# Designing a minibinder against ribonuclease VapC

The target was a bacterial ribonuclease, VapC.

Target sequence: MIFIDSSAWIASFKKTGDEELKDFMRQAIVSGLAVTSPIIILELLQGCRSVGERDSLRTRLESLDTLPLTKDVWEQAYELGFSLRRKGLTIPTVDLIIAALAIEHKSLLLHHDEHYEMIAPHFPILQTKYFGLKQ

Starting binder sequence: NAYYYFEDYSDDEDELAEYLFSDFAKMKKELIKKIKKVVKDFKDGKLDKKELKKLMMIAYGTSDKQFEKAEKEGKFEEMVKELKKFAKKLEQ

Modelled complex:
């Protein structure tokens, strides 16, 4: 499964966005591996400029399978937040939940946000693909 | 994250995700063609490892780290075999 973070969706929506990112996301959707979550849908719908745009985007995002917020996901998120804080890292709560979803559902986290690359060295079980760096 | 703005996006309110969710039949055919090319090139001794890595990520969610481990273990034939199976499923 390829779990697509809000940051990757947002970057892919830009007219001047990274064409490699856009092409990868299209392929992940077509392959049937692209997954989302209610939290990511919430973040994306907040940025919509009209009810028409919101409803259209919601329909497309809800066509994807979702990763459930299970008890084990919350327990993983609690561990991430506490452990990283003791290492001097302040990660936004939403990013902790998203990382926990990726870990517990053994999904590749596709993203455009440096916070996940700050988490990954401390939690090697988290698998990431970062489109913020040109290689 | 709540501070992401759609300021640099299309003025067409229905266009926001259309590009990503359009032309599935065309994109599916293109993906199958890429997989078949990698399978053929492997049989011809011409394996494109960069393309193999990309396709393993798209088909199985294989990270760069997981691919590098499989590469060091010489598991190219296994990966190509898995892509061939994936292409057959995608054709259904």

Every structure and outcome described here was predicted by computation, and none was measured in a laboratory.

## The loop beside the target's Phe13

The first trial, Asp8Glu + Leu20Phe + Lys65Met + Leu90Met, ranked lower than the starting design, which remained the incumbent. The binder's Leu20 lay in a loop against the target's Trp9, Phe13, Lys22, Met25 and Arg26. Phenylalanine kept these neighbours and reached Ser12 and Ile29 too, while the other edited positions only grazed the target. The contacts did not explain the decline.

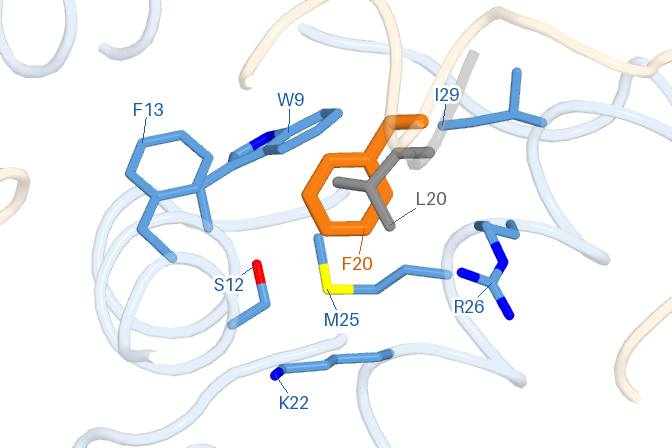
Leu20Phe is shown near the target's Trp9, Phe13, Met25 and Arg26, with the old side chain gray, the new one orange and target residues blue. Here and below, any dashes link polar atoms that lie close in one sampled model; the discussion ignores those that don't recur across predictions.

With Leu16Pro + Ala17Gly, the modelled interface improved, and this variant became the incumbent. The binder's Pro16 kept leucine's packing on the target's Phe13 and Glu53, added Leu57 and made a backbone hydrogen bond to Arg60. Gly17 gave up most of alanine's contact with Phe13. Proline restricts a backbone and glycine permits unusual bends, so together they may have helped the loop fit.

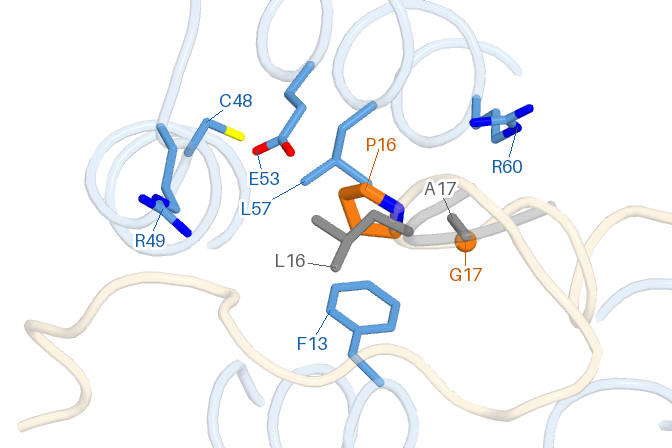
Leu16Pro + Ala17Gly is shown with the target's Phe13, Glu53, Leu57 and Arg60.

## The helices and the neighbouring loops

Lys28Ile + Ile58Thr was predicted to be very harmful and was dropped. The binder's Lys28 had only brushed the target's Val30, but Ile58, in the second helix, had rested on the target's Phe24 and Gln27. A smaller, polar threonine might cover that surface poorly, although the variant could not be placed reliably enough to tell.

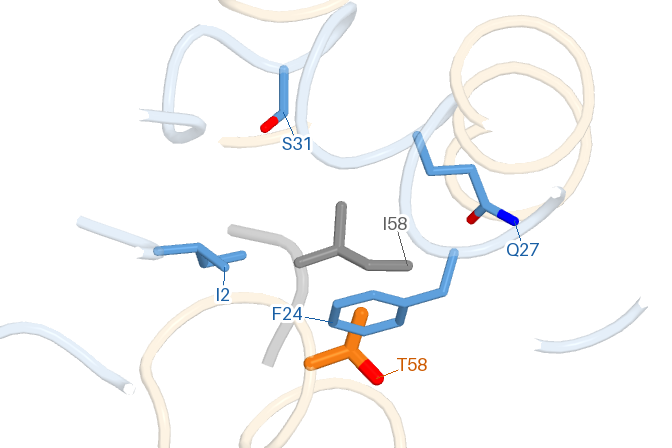
Ile58Thr, laid onto the earlier design's pose, is shown near the target's Phe24, Gln27 and Ser31.

The fourth trial, Phe6Asp + Tyr9Arg + Ser22Ala + Ile58Ala, ranked far below the incumbent. The binder's Asp6 abandoned the patch around the target's Phe13 and Leu44, Ala22 lost a backbone hydrogen bond to Arg26, and Ala58 no longer packed on the target's Phe24 and Gln27. Arg9 formed a salt bridge with the target's Glu53, but near the like-charged Arg49. Any of these could have contributed.

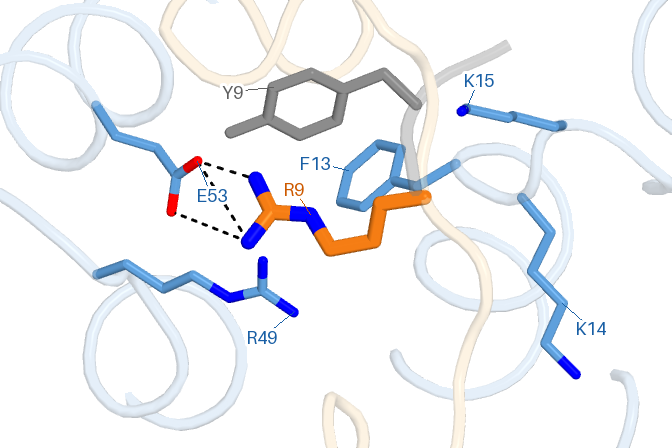
Tyr9Arg is shown with the target's Arg49 and Glu53.

Leu20Ile + Leu31Arg + Met57Leu + Lys65Leu was expected to give a weaker binder and was set aside. The binder's Ile20 lost the target's Trp9 and Phe13, perhaps because a side chain branched near the backbone reached those rings less easily. Leu57 lost the target's Leu108, and Leu65 remained peripheral. Arg31 gained hydrogen bonds to the target's Gln27 and Ser31, without rescuing the combination.

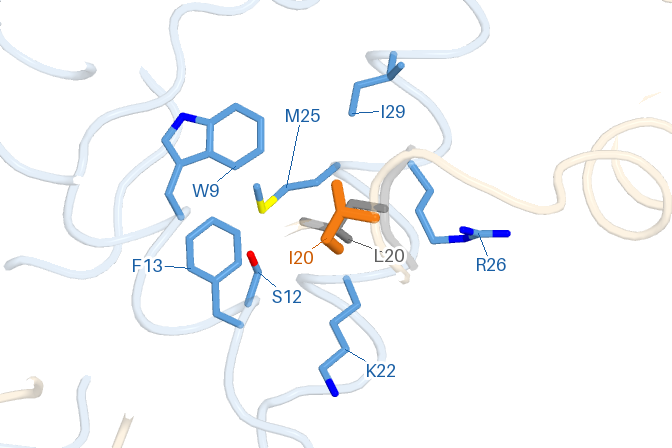
Leu20Ile is shown among the target's Trp9, Phe13, Lys22, Met25 and Arg26.

The modelled interface deteriorated sharply with Phe6Ile + Phe24Lys + Lys54Tyr + Gly61Met, so the incumbent stood. The binder's Ile6 retained only the target's Phe13 from the old ring's patch, and Lys24 kept Val30 but lost Ile29. Tyr54 gained a hydrogen bond to the target's Asp23, and Met61 packed on Met1 and Leu108. Meanwhile, the binder's Ile58 lost its backbone bond to the target's Ser31, possibly reflecting a shifted helix.

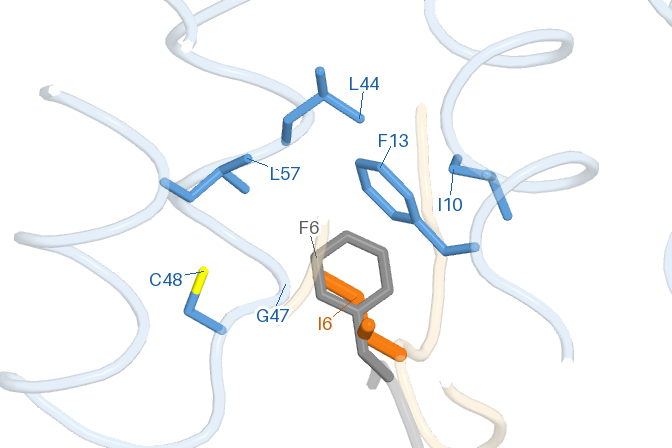
Phe6Ile is shown near the target's Phe13, Leu44, Gly47, Cys48 and Leu57.

Tyr4Gln + Phe6Val + Asp11Tyr + Met57Trp also ranked much lower and was discarded. It removed the binder's rings that had lain on the target's Ile10 and Phe13, along with the carboxylate paired with Lys15. It also put a bulky tryptophan where methionine had met the target's Phe24, Leu108 and Lys129. No trustworthy pose emerged, leaving the cause open.

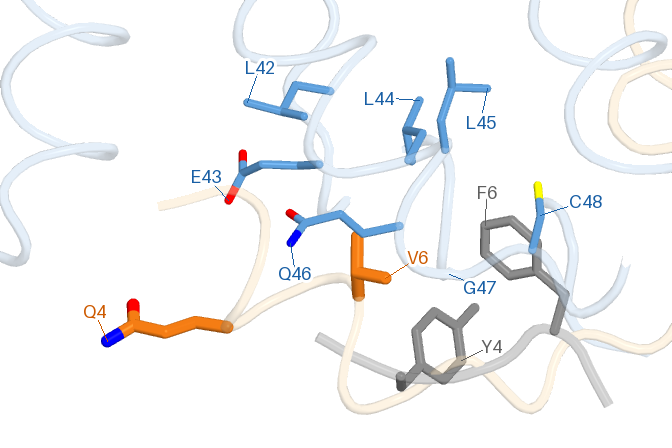
Tyr4Gln + Phe6Val, laid onto the earlier design's pose, is shown beside the target's stretch from Leu42 to Cys48.

In the eighth trial, Phe6Gly + Glu7Asp + Asp11Ser + Tyr19Met was predicted to be harmful and was not kept. The binder's positions 6, 7 and 11 had no lasting hold on the target, and the salt bridge to its Lys15 vanished. Tyr19 had packed on and hydrogen-bonded to the target's Arg26, whereas methionine, with neither ring nor hydroxyl, scarcely reached it. The loop had plausibly lost too many attachments together.

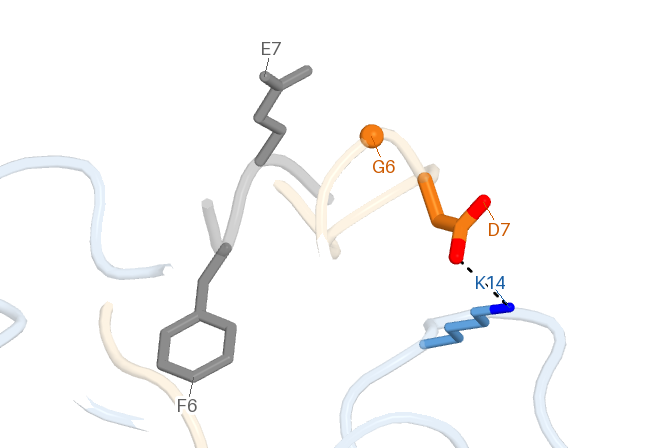
Phe6Gly + Glu7Asp is shown with the target's Lys14, with the old binder laid onto the new pose.

Glu7Gln + Asp64Phe was expected to be a much weaker binder and was rejected. The binder's Glu7 had only skimmed the target's Arg49, while Asp64, in the third helix, had formed a salt bridge with Lys129. Phenylalanine cannot supply that charge, making this a reasonable suspect, but there was no dependable pose to confirm it.

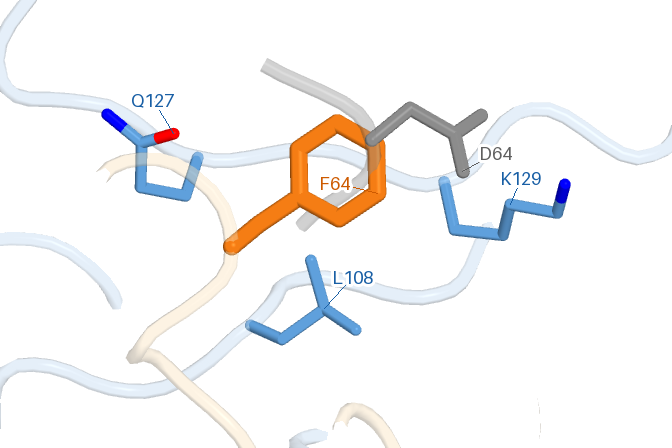
Asp64Phe, laid onto the earlier design's pose, is shown near the target's Leu108, Gln127 and Lys129.

## Around the target's Glu53, Arg26 and Phe24

Asp12Lys + Met27Gln was predicted to be helpful and became the incumbent. The binder's Asp12 had no stable partner, but lysine formed a salt bridge with the target's Glu53 and a hydrogen bond to the backbone of Gly47. Next door, the binder's Asp11 gained hydrogen bonds to the target's Lys15 and Thr16. The binder's Gln27 packed on the target's Arg26 and Val30 as methionine had. The charge reversal seemed the likelier contributor, though it was never tested alone.

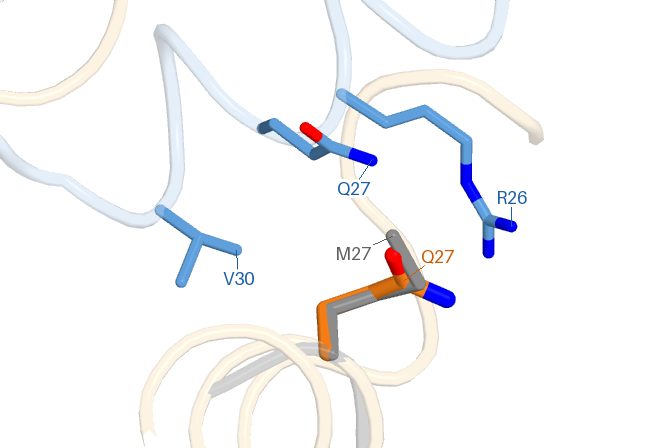
Met27Gln is shown with the target's Arg26, Gln27 and Val30.

Pro16Leu + Gly17Ala, which restored the original pair, ranked lower, so proline and glycine stayed. The binder's Leu16 lost the target's Leu57 and the backbone bond to Arg60, while Ala17 regained Phe13. The binder's Asp11 also lost its bonds to the target's Lys15 and Thr16. The proline–glycine pair had now been favored in both directions, supporting a role in shaping the loop.

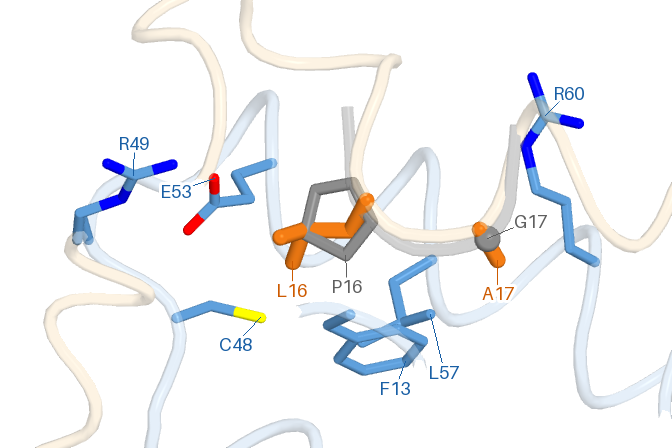
Pro16Leu + Gly17Ala is shown with the target's Phe13, Glu53, Leu57 and Arg60.

The twelfth trial, Tyr4Pro + Tyr9Glu + Asp44Ala + Met57Ala, was predicted to be harmless, ranking about level with the incumbent without replacing it. The binder's Pro4 packed on the target's Ile10 and Glu43, Glu9 largely let go of Arg49, and position 44 stayed out of contact. Ala57 kept the target's Phe24 but lost Leu108 and Lys129. Either methionine's reach mattered little, or gains elsewhere offset its loss.

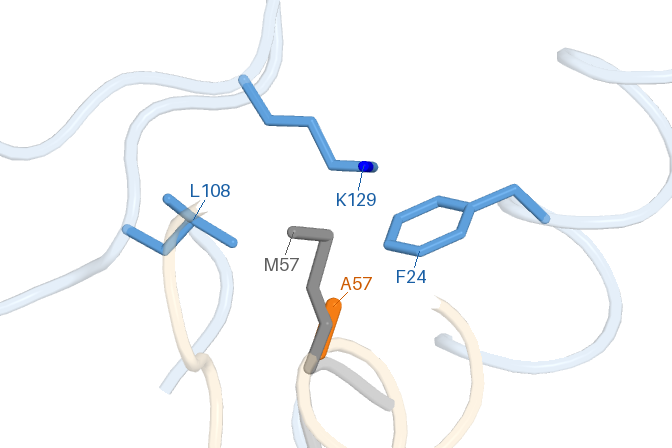
Met57Ala is shown with the target's Phe24, Leu108 and Lys129.

The modelled interface deteriorated with Tyr3His + Ala59Met, which was dropped. The binder's position 3 had no persistent contact before or after, and position 59 stayed at the fringe of the target's Leu33. Those contacts offered no explanation, although the binder's Asp11 lost its hold on the target's Lys14 to Thr16, suggesting an indirect effect.

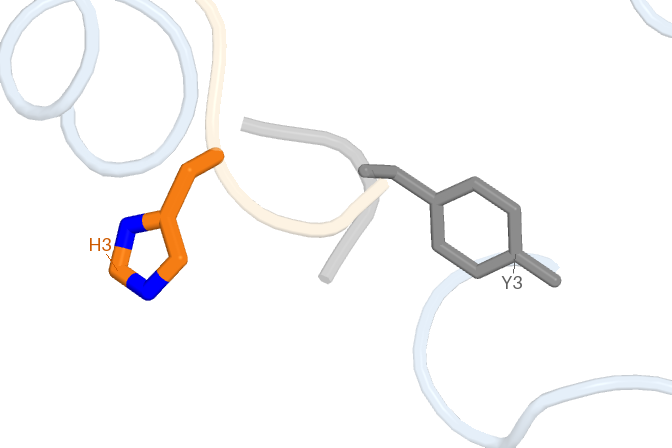
Tyr3His is shown with the old binder laid onto the new pose and no target residue close enough to draw.

Phe6Trp + Ile58Met gave an expected weaker binder, leaving the incumbent in place. The binder's Trp6 kept the target's Ile10 and Phe13 and added Gly47. Met58 still packed on the target's Phe24 and Gln27, but lost the backbone hydrogen bond to Ser31. Being hydrophobic may not have been enough there, if isoleucine's shape helped seat the helix.

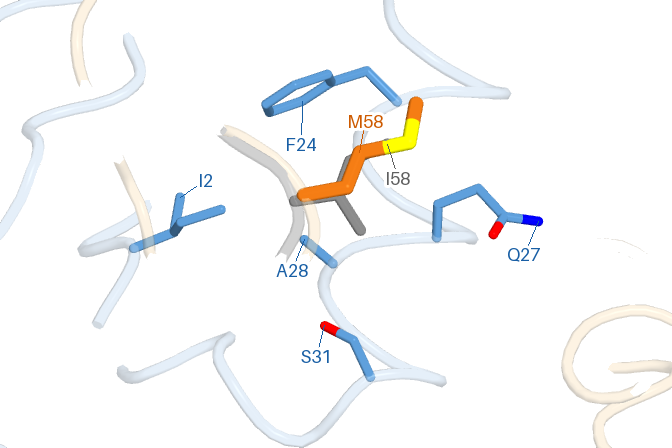
Ile58Met is shown with the target's Phe24, Gln27 and Ser31.

## The amino terminus, the long loop and the target's Gln127 strand

Asn1Ser + Phe6Tyr + Phe24Gln + Met57Ala was expected to be a stronger binder and became the incumbent. The binder's Asn1 had no settled contact, whereas Ser1 made backbone hydrogen bonds to the target's Asp5, Asp95, Asp113 and Tyr116, and also bonded to Glu43. The binder's Ala2 joined in at the target's Ser6 and Glu43. This acidic pocket would suit a positively charged amino terminus, and a small serine may have eased its entry.

Elsewhere, the binder's Tyr6 left the interface, Gln24 kept the target's Val30, and Ala57 retained only the target's Phe24. The terminus was thus the most plausible source of the gain, though no variant isolated it.

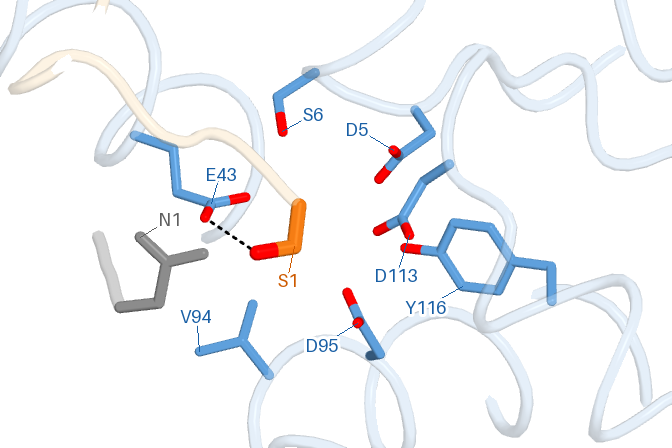
Asn1Ser is shown with the target's Asp5, Glu43, Asp95, Asp113 and Tyr116, with the old binder laid onto the new pose.

Leu20Val + Gly61Met ranked lower and was not carried forward. Like isoleucine earlier, the binder's Val20 lost the target's Trp9 and Phe13. Met61 again packed on the target's Met1 and Leu108, and again the binder's Ile58 lost its bond to the target's Ser31. Both patterns had recurred, but their costs could not be separated.

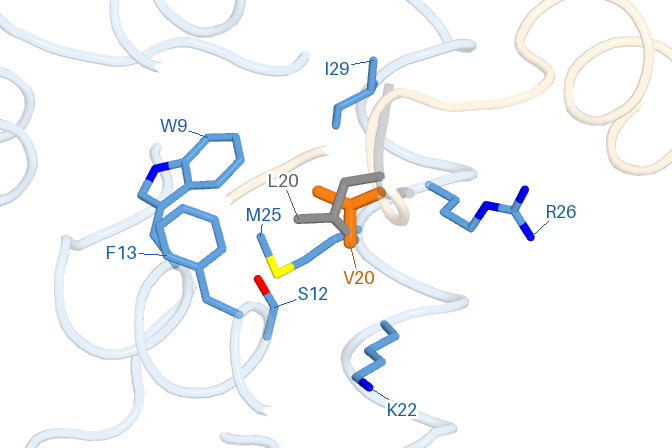
Leu20Val is shown among the target's Trp9, Phe13, Met25, Arg26 and Ile29.

Next, Gly61Ile + Ser63Ala made the modelled interface deteriorate severely, and it was discarded. The binder's Ile61 found no steady partner, and Ala63 lacked serine's hydrogen bond to the target's Gln127. The bond from the binder's Ile58 to the target's Ser31 disappeared once more. Glycine may have allowed a turn after the second helix that larger residues disturbed.

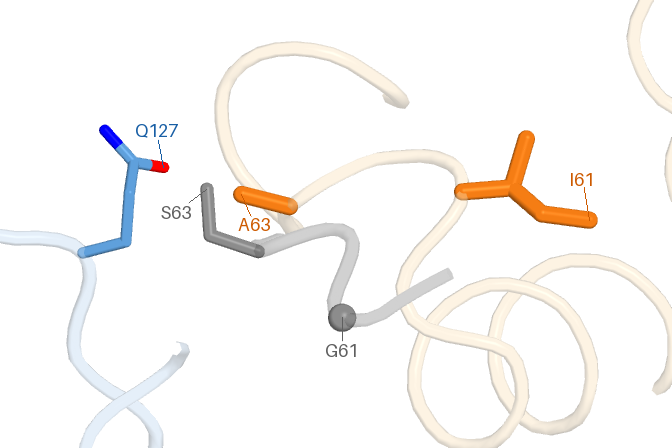
Gly61Ile + Ser63Ala is shown with the target's Gln127, with the old binder laid onto the new pose.

Lys34Leu + Lys65Glu left the ranking essentially unchanged, and the incumbent was retained. The binder's position 34 stayed marginal to the target's Gln27, while Glu65 lost lysine's hydrogen bond to the backbone of Pro124. The bond from the binder's Ile58 to the target's Ser31 went too, so losing it did not always signal a poorer design.

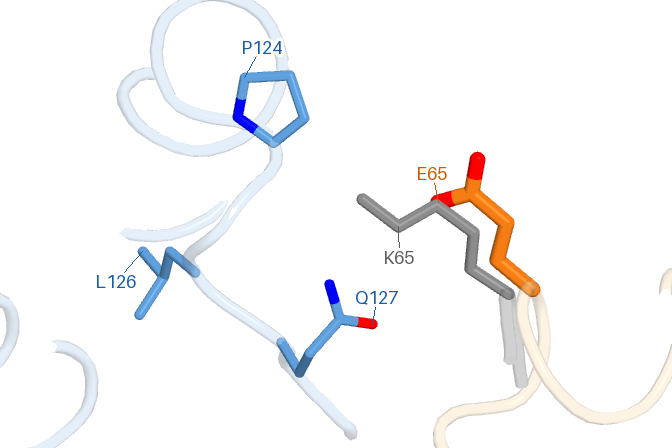
Lys65Glu is shown near the target's Pro124, Leu126 and Gln127.

Glu18Phe + Tyr19Phe + Gln27Asp + Gln66Glu was predicted to be strongly harmful and was rejected. The binder's Phe18 still packed on the target's Arg60, but Phe19, lacking tyrosine's hydroxyl, lost its hydrogen bonds and most of its contact with Arg26. Asp27 gained a salt bridge to that arginine, while Glu66 drew back from the target's Gln127. The binder's Ser1 also lost bonds to the target's Asp5 and Asp95, so the damage may have been widely spread.

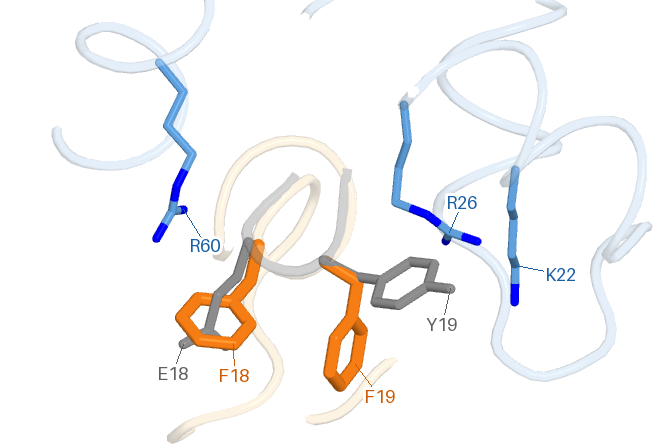
Glu18Phe + Tyr19Phe is shown with the target's Lys22, Arg26 and Arg60.

## The interface as a whole

The best design came from the fifteenth trial and carried Asn1Ser + Phe6Tyr + Asp12Lys + Leu16Pro + Ala17Gly + Phe24Gln + Met27Gln + Met57Ala. It ranked far higher than the start, with a confidently predicted interface.

Final binder sequence: SAYYYYEDYSDKEDEPGEYLFSDQAKQKKELIKKIKKVVKDFKDGKLDKKELKKLMAIAYGTSDKQFEKAEKEGKFEEMVKELKKFAKKLEQ

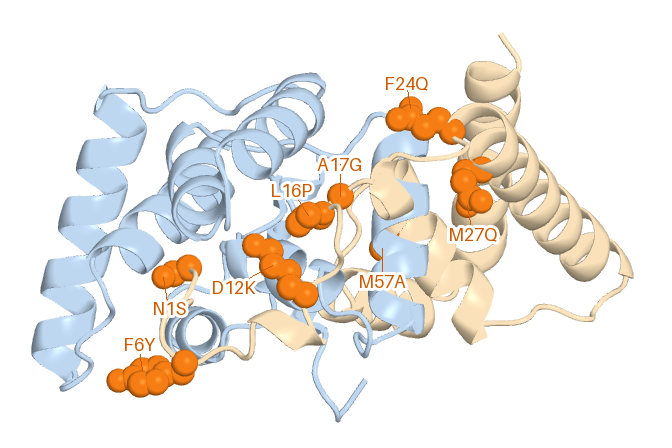
The whole final complex is shown with the target pale blue, the binder pale orange and side chains that differ from the start as orange spheres.

Although most edits were tested in groups, the predictions favored a consistent picture. They favored a small, polar first residue on the binder, with the amino terminus in the target's acidic pocket around Asp5, Glu43, Asp95 and Asp113. Along the binder's long loop, they favored an aspartate at 11 beside the target's Lys15 and Thr16, a lysine at 12 facing Glu53, and proline–glycine at 16 and 17. The binder's Tyr19 offered a ring and hydroxyl to the target's Arg26, while Leu20 and the never-edited Phe21 covered the hydrophobic surface around Trp9.

Farther along the binder, the predictions favored Ile58 against the target's Phe24, glycine at 61, a hydroxyl at 63 for the target's Gln127, and a negative charge at 64 for Lys129. The binder's positions 24, 27 and 57 accepted polar or smaller residues, and position 6 needed no target contact in the best design.

The changes to avoid, on these predictions, were isoleucine, valine or phenylalanine at the binder's position 20, bulk at 61, replacing Ile58, and removing the polar groups at 19, 63 and 64. Extra contacts alone did not ensure a higher rank, because this target appeared to reward a well-shaped loop with its charges and hydrogen bonds in register.